# Side-chain changes in a nanobody against a Paenibacillus carrier domain-containing protein

The target was a carrier domain-containing protein from Paenibacillus, possibly a single domain of it.

Target sequence: MYDKIVDILCAIKEDQPELRQSLSPATDLNNDIGLDSLQMIQFMLKVEDQLNVAIDYDQFDYEHLESIETFISFLKSCQSQAQPLYEDVKQ

Starting nanobody (VHH): QLQLVESGGGLVQAGGSMRLSCAASGSFPIIYSGWHRQAPGKQRELVAAIIGGVPLYDDSVKGRFTISRDNTKNTVYLQMNSLKVEDTAVYYCARLVRENHEPRTYWGQGTQVTVSS

The site comprised the target's helical residues Ser37, Leu38, Met40, Ile41, Met44, Leu45, Glu48, Tyr57, Tyr62 and Leu65, and its loop residues Ala54, Ile55, Phe60 and Asp61. The starting binder met this largely hydrophobic surface through CDR2, with further contacts from CDR1, CDR3 and framework Leu46. Numbering is sequential along each chain and follows no antibody scheme. All structures and binding outcomes here were computed, not measured.

## 1. Leu96Asp

The Leu96Asp candidate was predicted to bind worse than the starting design. Leu96 in CDR3 had rested against target Leu45, and with aspartate the binder could not be placed reliably. A negative charge beside that nonpolar side chain was probably unfavorable.

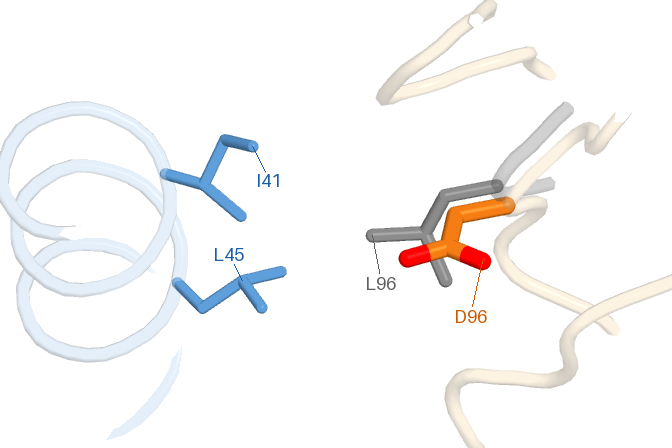
Leu96Asp is shown near target Ile41 and Leu45, with the old side chain gray, the new one orange and target residues blue. These views use one predicted model apiece and draw its polar contacts as dashes; the description keeps to bonds found in a majority of the models.

## 2. Gly52Gln

With Gly52Gln, the modelled association deteriorated sharply. Gly52 in CDR2 had only grazed target Tyr57 and Phe60, and the candidate had no dependable binding arrangement. Glycine lacks a side chain, so it may have allowed a close approach or a loop shape that glutamine could not.

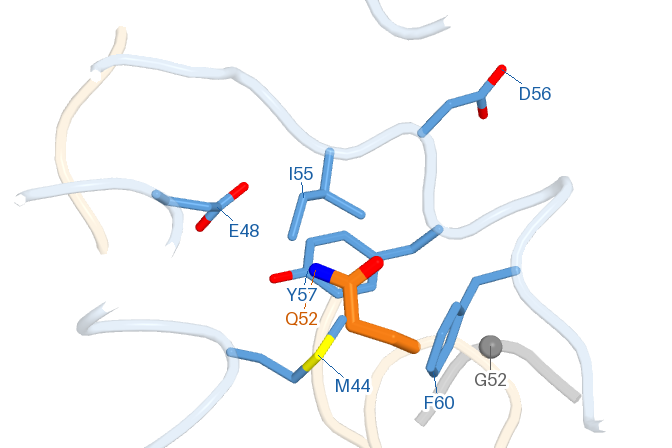
Gly52Gln is laid onto the earlier design's pose, near target Met44, Tyr57 and Phe60.

## 3. Gly52Leu

Given Gly52Leu, the candidate was expected to fall far short of the best design so far. The glycine's light contact with target Tyr57 and Phe60 again gave way to an uncertain complex. Since a nonpolar replacement also failed, size or backbone geometry seemed a likelier cause than polarity.

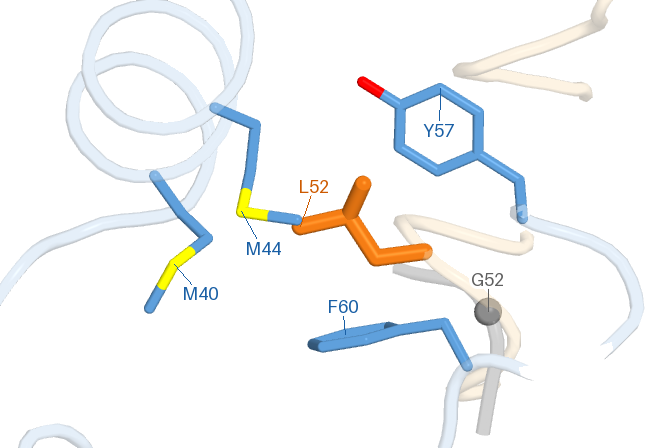
Gly52Leu is shown with target Met40, Met44, Tyr57 and Phe60.

## 4. Ile51Tyr

Predicted binding deteriorated greatly with Ile51Tyr. Ile51 in CDR2 had nestled among target Met40, Ile41, Met44, Tyr57 and Phe60, whereas the tyrosine candidate found no reliable placement. A rigid ring with a polar hydroxyl probably fitted this hydrophobic pocket poorly.

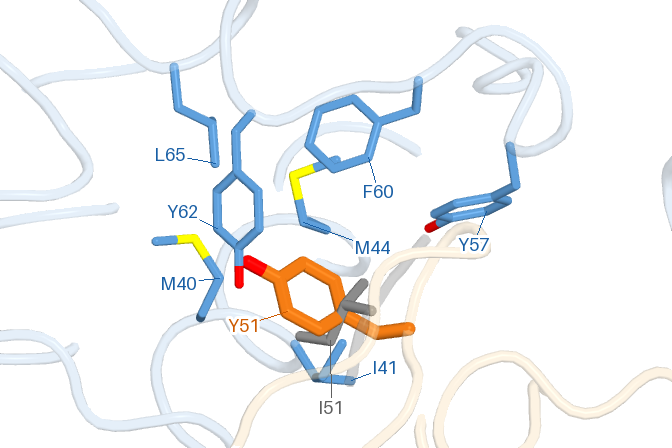
Ile51Tyr is shown among target Met40, Ile41, Met44, Tyr57 and Phe60.

## 5. Ile31Asn

Ile31Asn weakened the computed affinity. Ile31 in CDR1 had lain against target Leu45 and Tyr57, and asparagine kept only the tyrosine contact. The polar amide was presumably a poorer partner for the leucine.

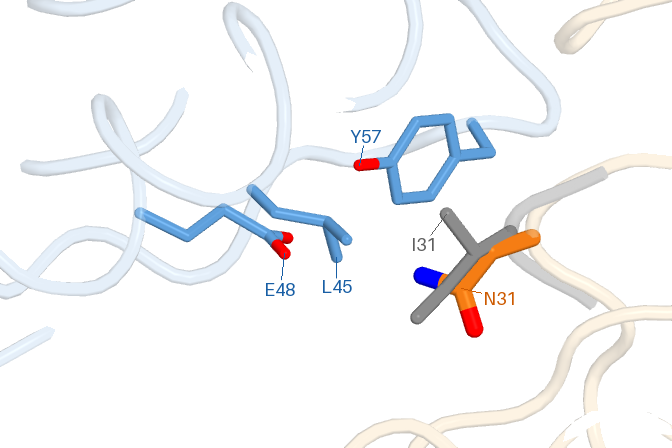
Ile31Asn is shown with target Leu45, Glu48 and Tyr57.

## 6. Pro103Leu

The Pro103Leu candidate was predicted to bind about as well as the best design so far, and the change was not kept. Pro103 in CDR3 had made no consistent contact, while leucine reached target Leu45. Binder Arg69 also gained hydrogen bonds to the backbone of target Tyr57 and Asp58. However, binder Leu46, Ile51 and Leu96 lost contact with target Leu38, Phe60 and Leu45, respectively, so gains and losses may have cancelled.

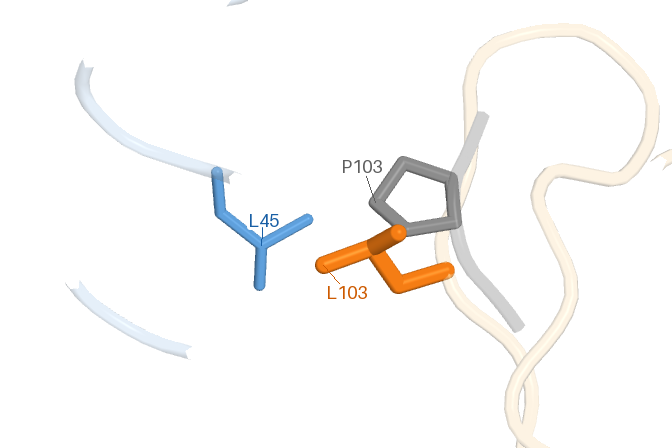
Pro103Leu is shown beside target Leu45.

## 7. Leu56Arg

With Leu56Arg, the modelled association weakened. Leu56 in CDR2 had leaned on target Ser37 and Met40. Arginine stayed against Ser37 and hydrogen-bonded to target Asn30, but left Met40. The new polar bond apparently did not repay the lost hydrophobic contact.

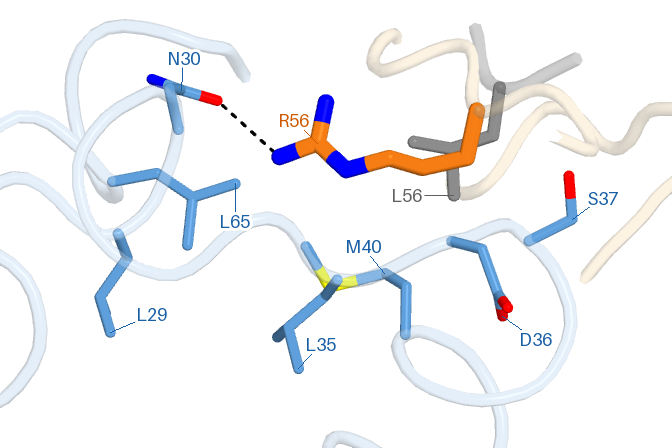
Leu56Arg is shown with target Asn30, Ser37, Met40 and their neighbors.

## 8. Arg98Tyr

Given Arg98Tyr, binding was expected to fall short of the best design so far. Arg98 in CDR3 had formed a salt bridge with target Glu48. Tyrosine lay against that glutamate and hydrogen-bonded to it, which suggested that a neutral partner could not replace the charge pair.

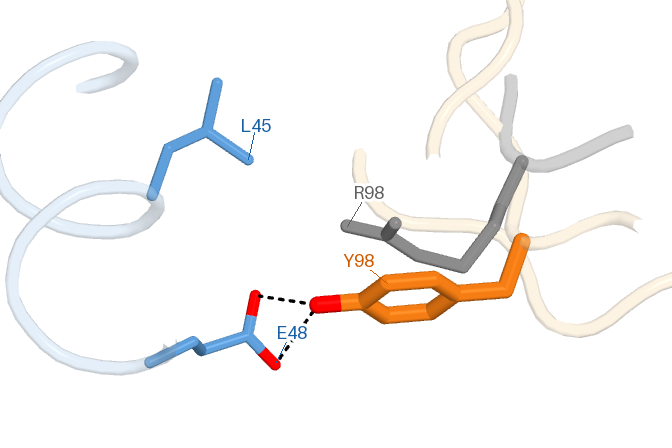
Arg98Tyr is shown with target Leu45 and Glu48.

## 9. Arg98Asn

Predicted binding declined with Arg98Asn. The salt bridge to target Glu48 disappeared, and the short, neutral asparagine made no lasting contact. Both replacements at this position pointed to a need for positive charge with enough reach.

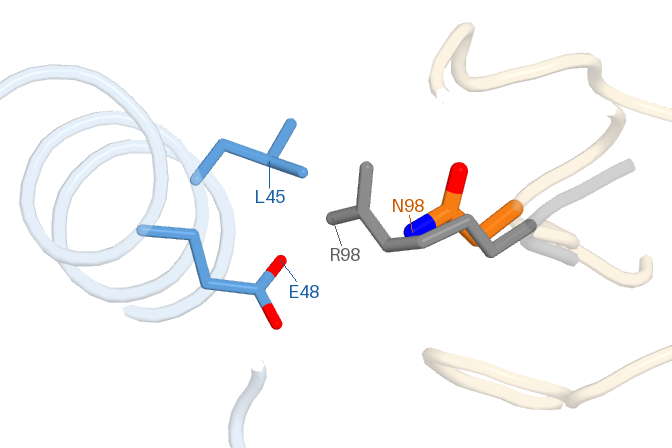
Arg98Asn is shown with target Leu45 and Glu48.

## 10. Gly52Val

Gly52Val greatly weakened the computed affinity. Where glycine had skimmed target Tyr57 and Phe60, valine left the binder without a trustworthy placement. Even this smaller, branched side chain seemed incompatible with the available space or the loop's shape.

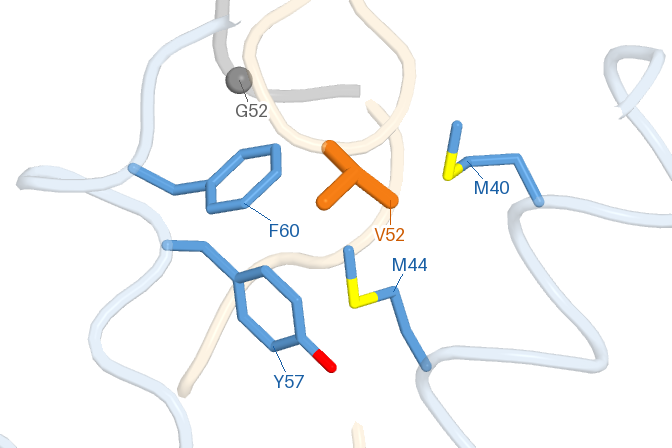
Gly52Val is shown with target Met40, Met44, Tyr57 and Phe60.

## 11. Pro55Leu

The Pro55Leu candidate was predicted to bind better and replaced the start as the best design so far. Pro55 in CDR2 had rested against target Tyr62, whereas Leu55 hydrogen-bonded to that residue through its backbone. Proline has no backbone NH and restricts the chain, so the gain may have come from freeing the backbone more than from leucine's side chain.

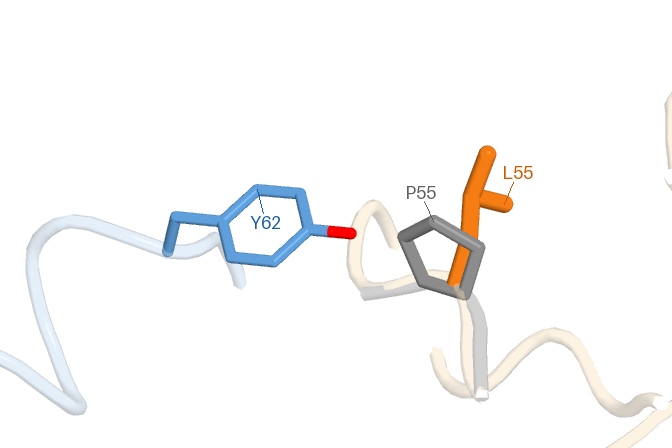
Pro55Leu is shown beside target Tyr62.

## 12. Tyr57His

With Tyr57His in the binder's CDR2, the modelled association held steady, and the change was not kept. The backbone hydrogen bond to target Ser37 faded to a marginal contact, and binder Ile51 lost touch with target Met40. The contacts did not explain why these losses cost so little.

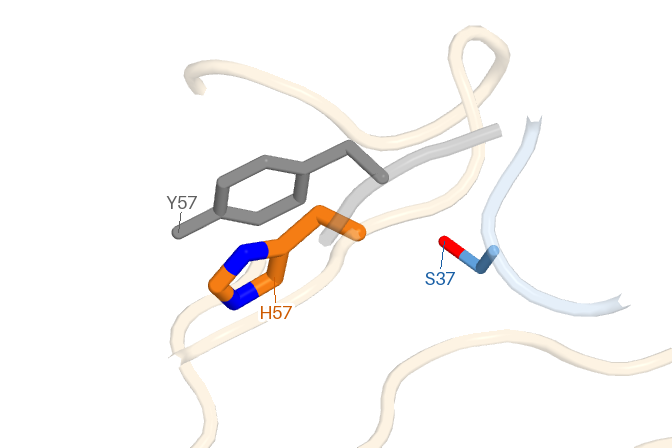
The binder's Tyr57His is shown beside target Ser37.

## 13. Ile51Tyr

Given Ile51Tyr, now alongside Leu55, the candidate was expected to bind far worse than the best design so far. Isoleucine had contacted target Met40, Ile41, Tyr57 and Phe60, and tyrosine again left the complex poorly defined. The pocket appeared no more able to accept the ring than before.

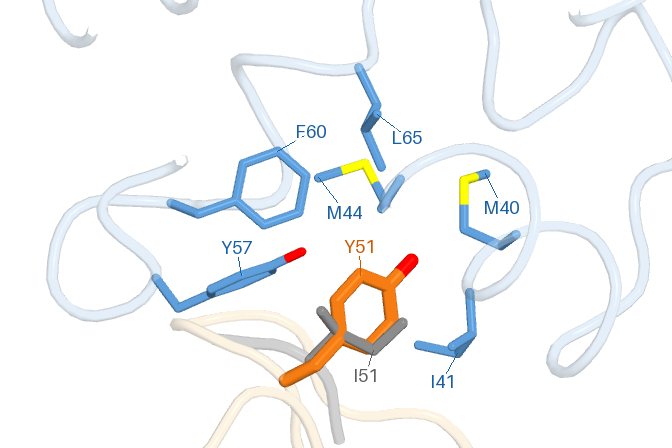
Ile51Tyr is shown among target Met40, Ile41, Met44, Tyr57 and Phe60.

## 14. Tyr32Ile, Val54Ala and Leu96Asn

With Tyr32Ile, Val54Ala and Leu96Asn together, predicted binding fell steeply. Tyr32 in CDR1 had contacted target Ile41, and Leu96 in CDR3 had met target Leu45. Val54 in CDR2 had sat against target Phe60, Asp61, Tyr62 and Leu65. The candidate could not be positioned with confidence, perhaps because it shed nonpolar surface in all three loops, but no single change could be blamed.

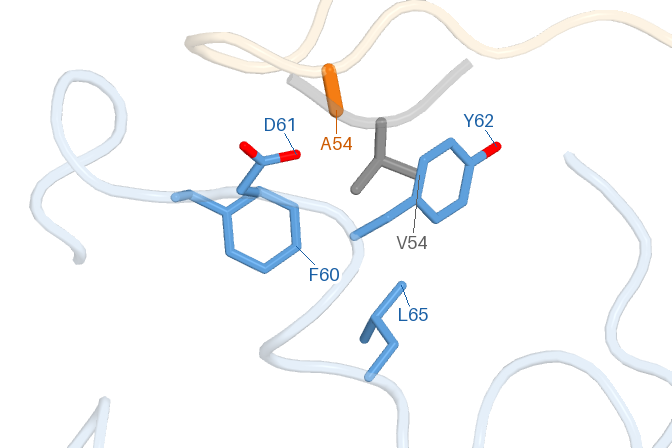
Val54Ala is shown with target Phe60, Asp61, Tyr62 and Leu65.

## 15. Leu56Gly

Leu56Gly lowered the computed affinity. Leucine had covered target Ser37 and Met40, while glycine merely brushed Ser37. As with arginine, the Met40 contact was lost, supporting a role for a hydrophobic side chain here.

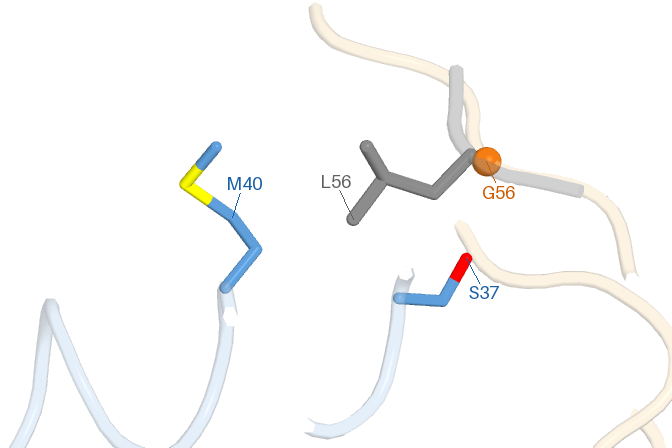
Leu56Gly is shown with target Ser37 and Met40.

## 16. Ile51Met

The Ile51Met candidate was predicted to bind better, and the change was carried forward with Leu55. Methionine kept the contacts with target Ile41, Tyr57 and Phe60 and exchanged Met40 for Met44. Binder Leu56 also gained contact with target Ile41. A flexible, nonpolar chain could probably adapt to this pocket as tyrosine could not.

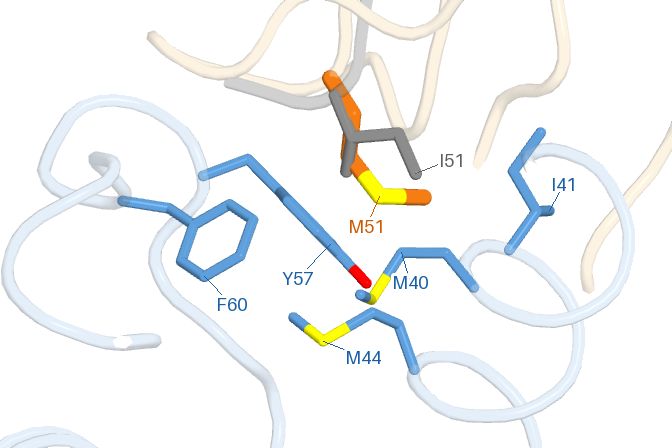
Ile51Met is shown among target Met40, Ile41, Met44, Tyr57 and Phe60.

## 17. Ser33Asp, Tyr57His and Leu96Asn

With Ser33Asp, Tyr57His and Leu96Asn, the modelled association improved, and all three changes were kept. Position 33 in CDR1 had no consistent target contact before or after. Binder His57 preserved the backbone hydrogen bond to target Ser37, and Asn96 only grazed target Leu45, against which leucine had rested.

These contacts did not explain the gain, and no one change could be credited. The result did suggest that position 96 could tolerate a neutral polar residue, and that aspartate's charge had been the earlier difficulty.

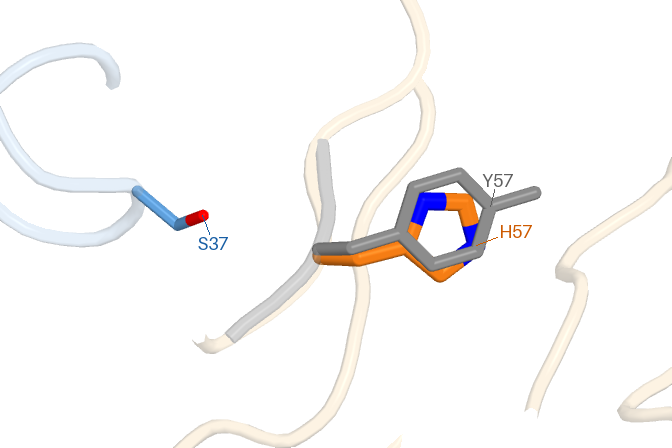
The binder's Tyr57His is shown beside target Ser37.

## 18. Gly52Met, Val54Phe and Arg98Phe

Given Gly52Met, Val54Phe and Arg98Phe, the candidate was expected to fall far short of the best design so far. Gly52 had lain just within reach of target Tyr57 and Phe60, and Val54 against target Phe60, Asp61, Tyr62 and Leu65. Binder Arg98 had paired with target Glu48 and touched Ala54. No reliable complex emerged after the changes. Losing the glycine and the salt bridge matched earlier setbacks, although the three effects could not be separated.

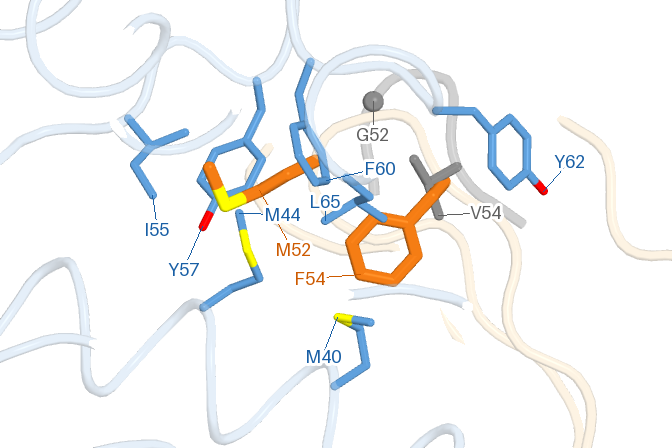
Val54Phe and Gly52Met are laid onto the earlier design's pose, near target Tyr57, Phe60, Tyr62 and Leu65.

## The final design and the target's preferences

Candidate 17 was the best overall and was predicted to bind far better than the start. It carried Ser33Asp, Ile51Met, Pro55Leu, Tyr57His and Leu96Asn.

Final sequence: QLQLVESGGGLVQAGGSMRLSCAASGSFPIIYDGWHRQAPGKQRELVAAIMGGVLLHDDSVKGRFTISRDNTKNTVYLQMNSLKVEDTAVYYCARNVRENHEPRTYWGQGTQVTVSS

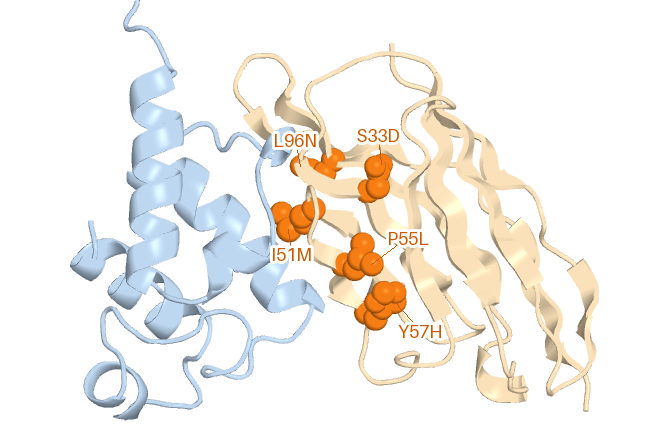
The final complex is shown with the target pale blue, the binder pale orange and side chains that differ from the start as orange spheres.

The predictions favored an interface centered on CDR2, with flexible, nonpolar methionine at binder position 51, glycine at 52, leucine over proline at 55, and hydrophobic leucine at 56. Backbone hydrogen bonds joined binder Gly53, Leu55 and His57 to target Phe60, Tyr62 and Ser37, respectively. Outside that loop, they favored a hydrophobic residue at binder position 31, against target Leu45 and Tyr57, and a long, positive side chain at 98 for target Glu48. Binder Tyr32, Leu46 and Val54 also made contact but were never changed individually.

The predictions disfavored adding a side chain at binder position 52 or placing tyrosine at 51 most strongly. They also argued against asparagine at 31, arginine or glycine at 56, a negative charge at 96 and a neutral residue at 98.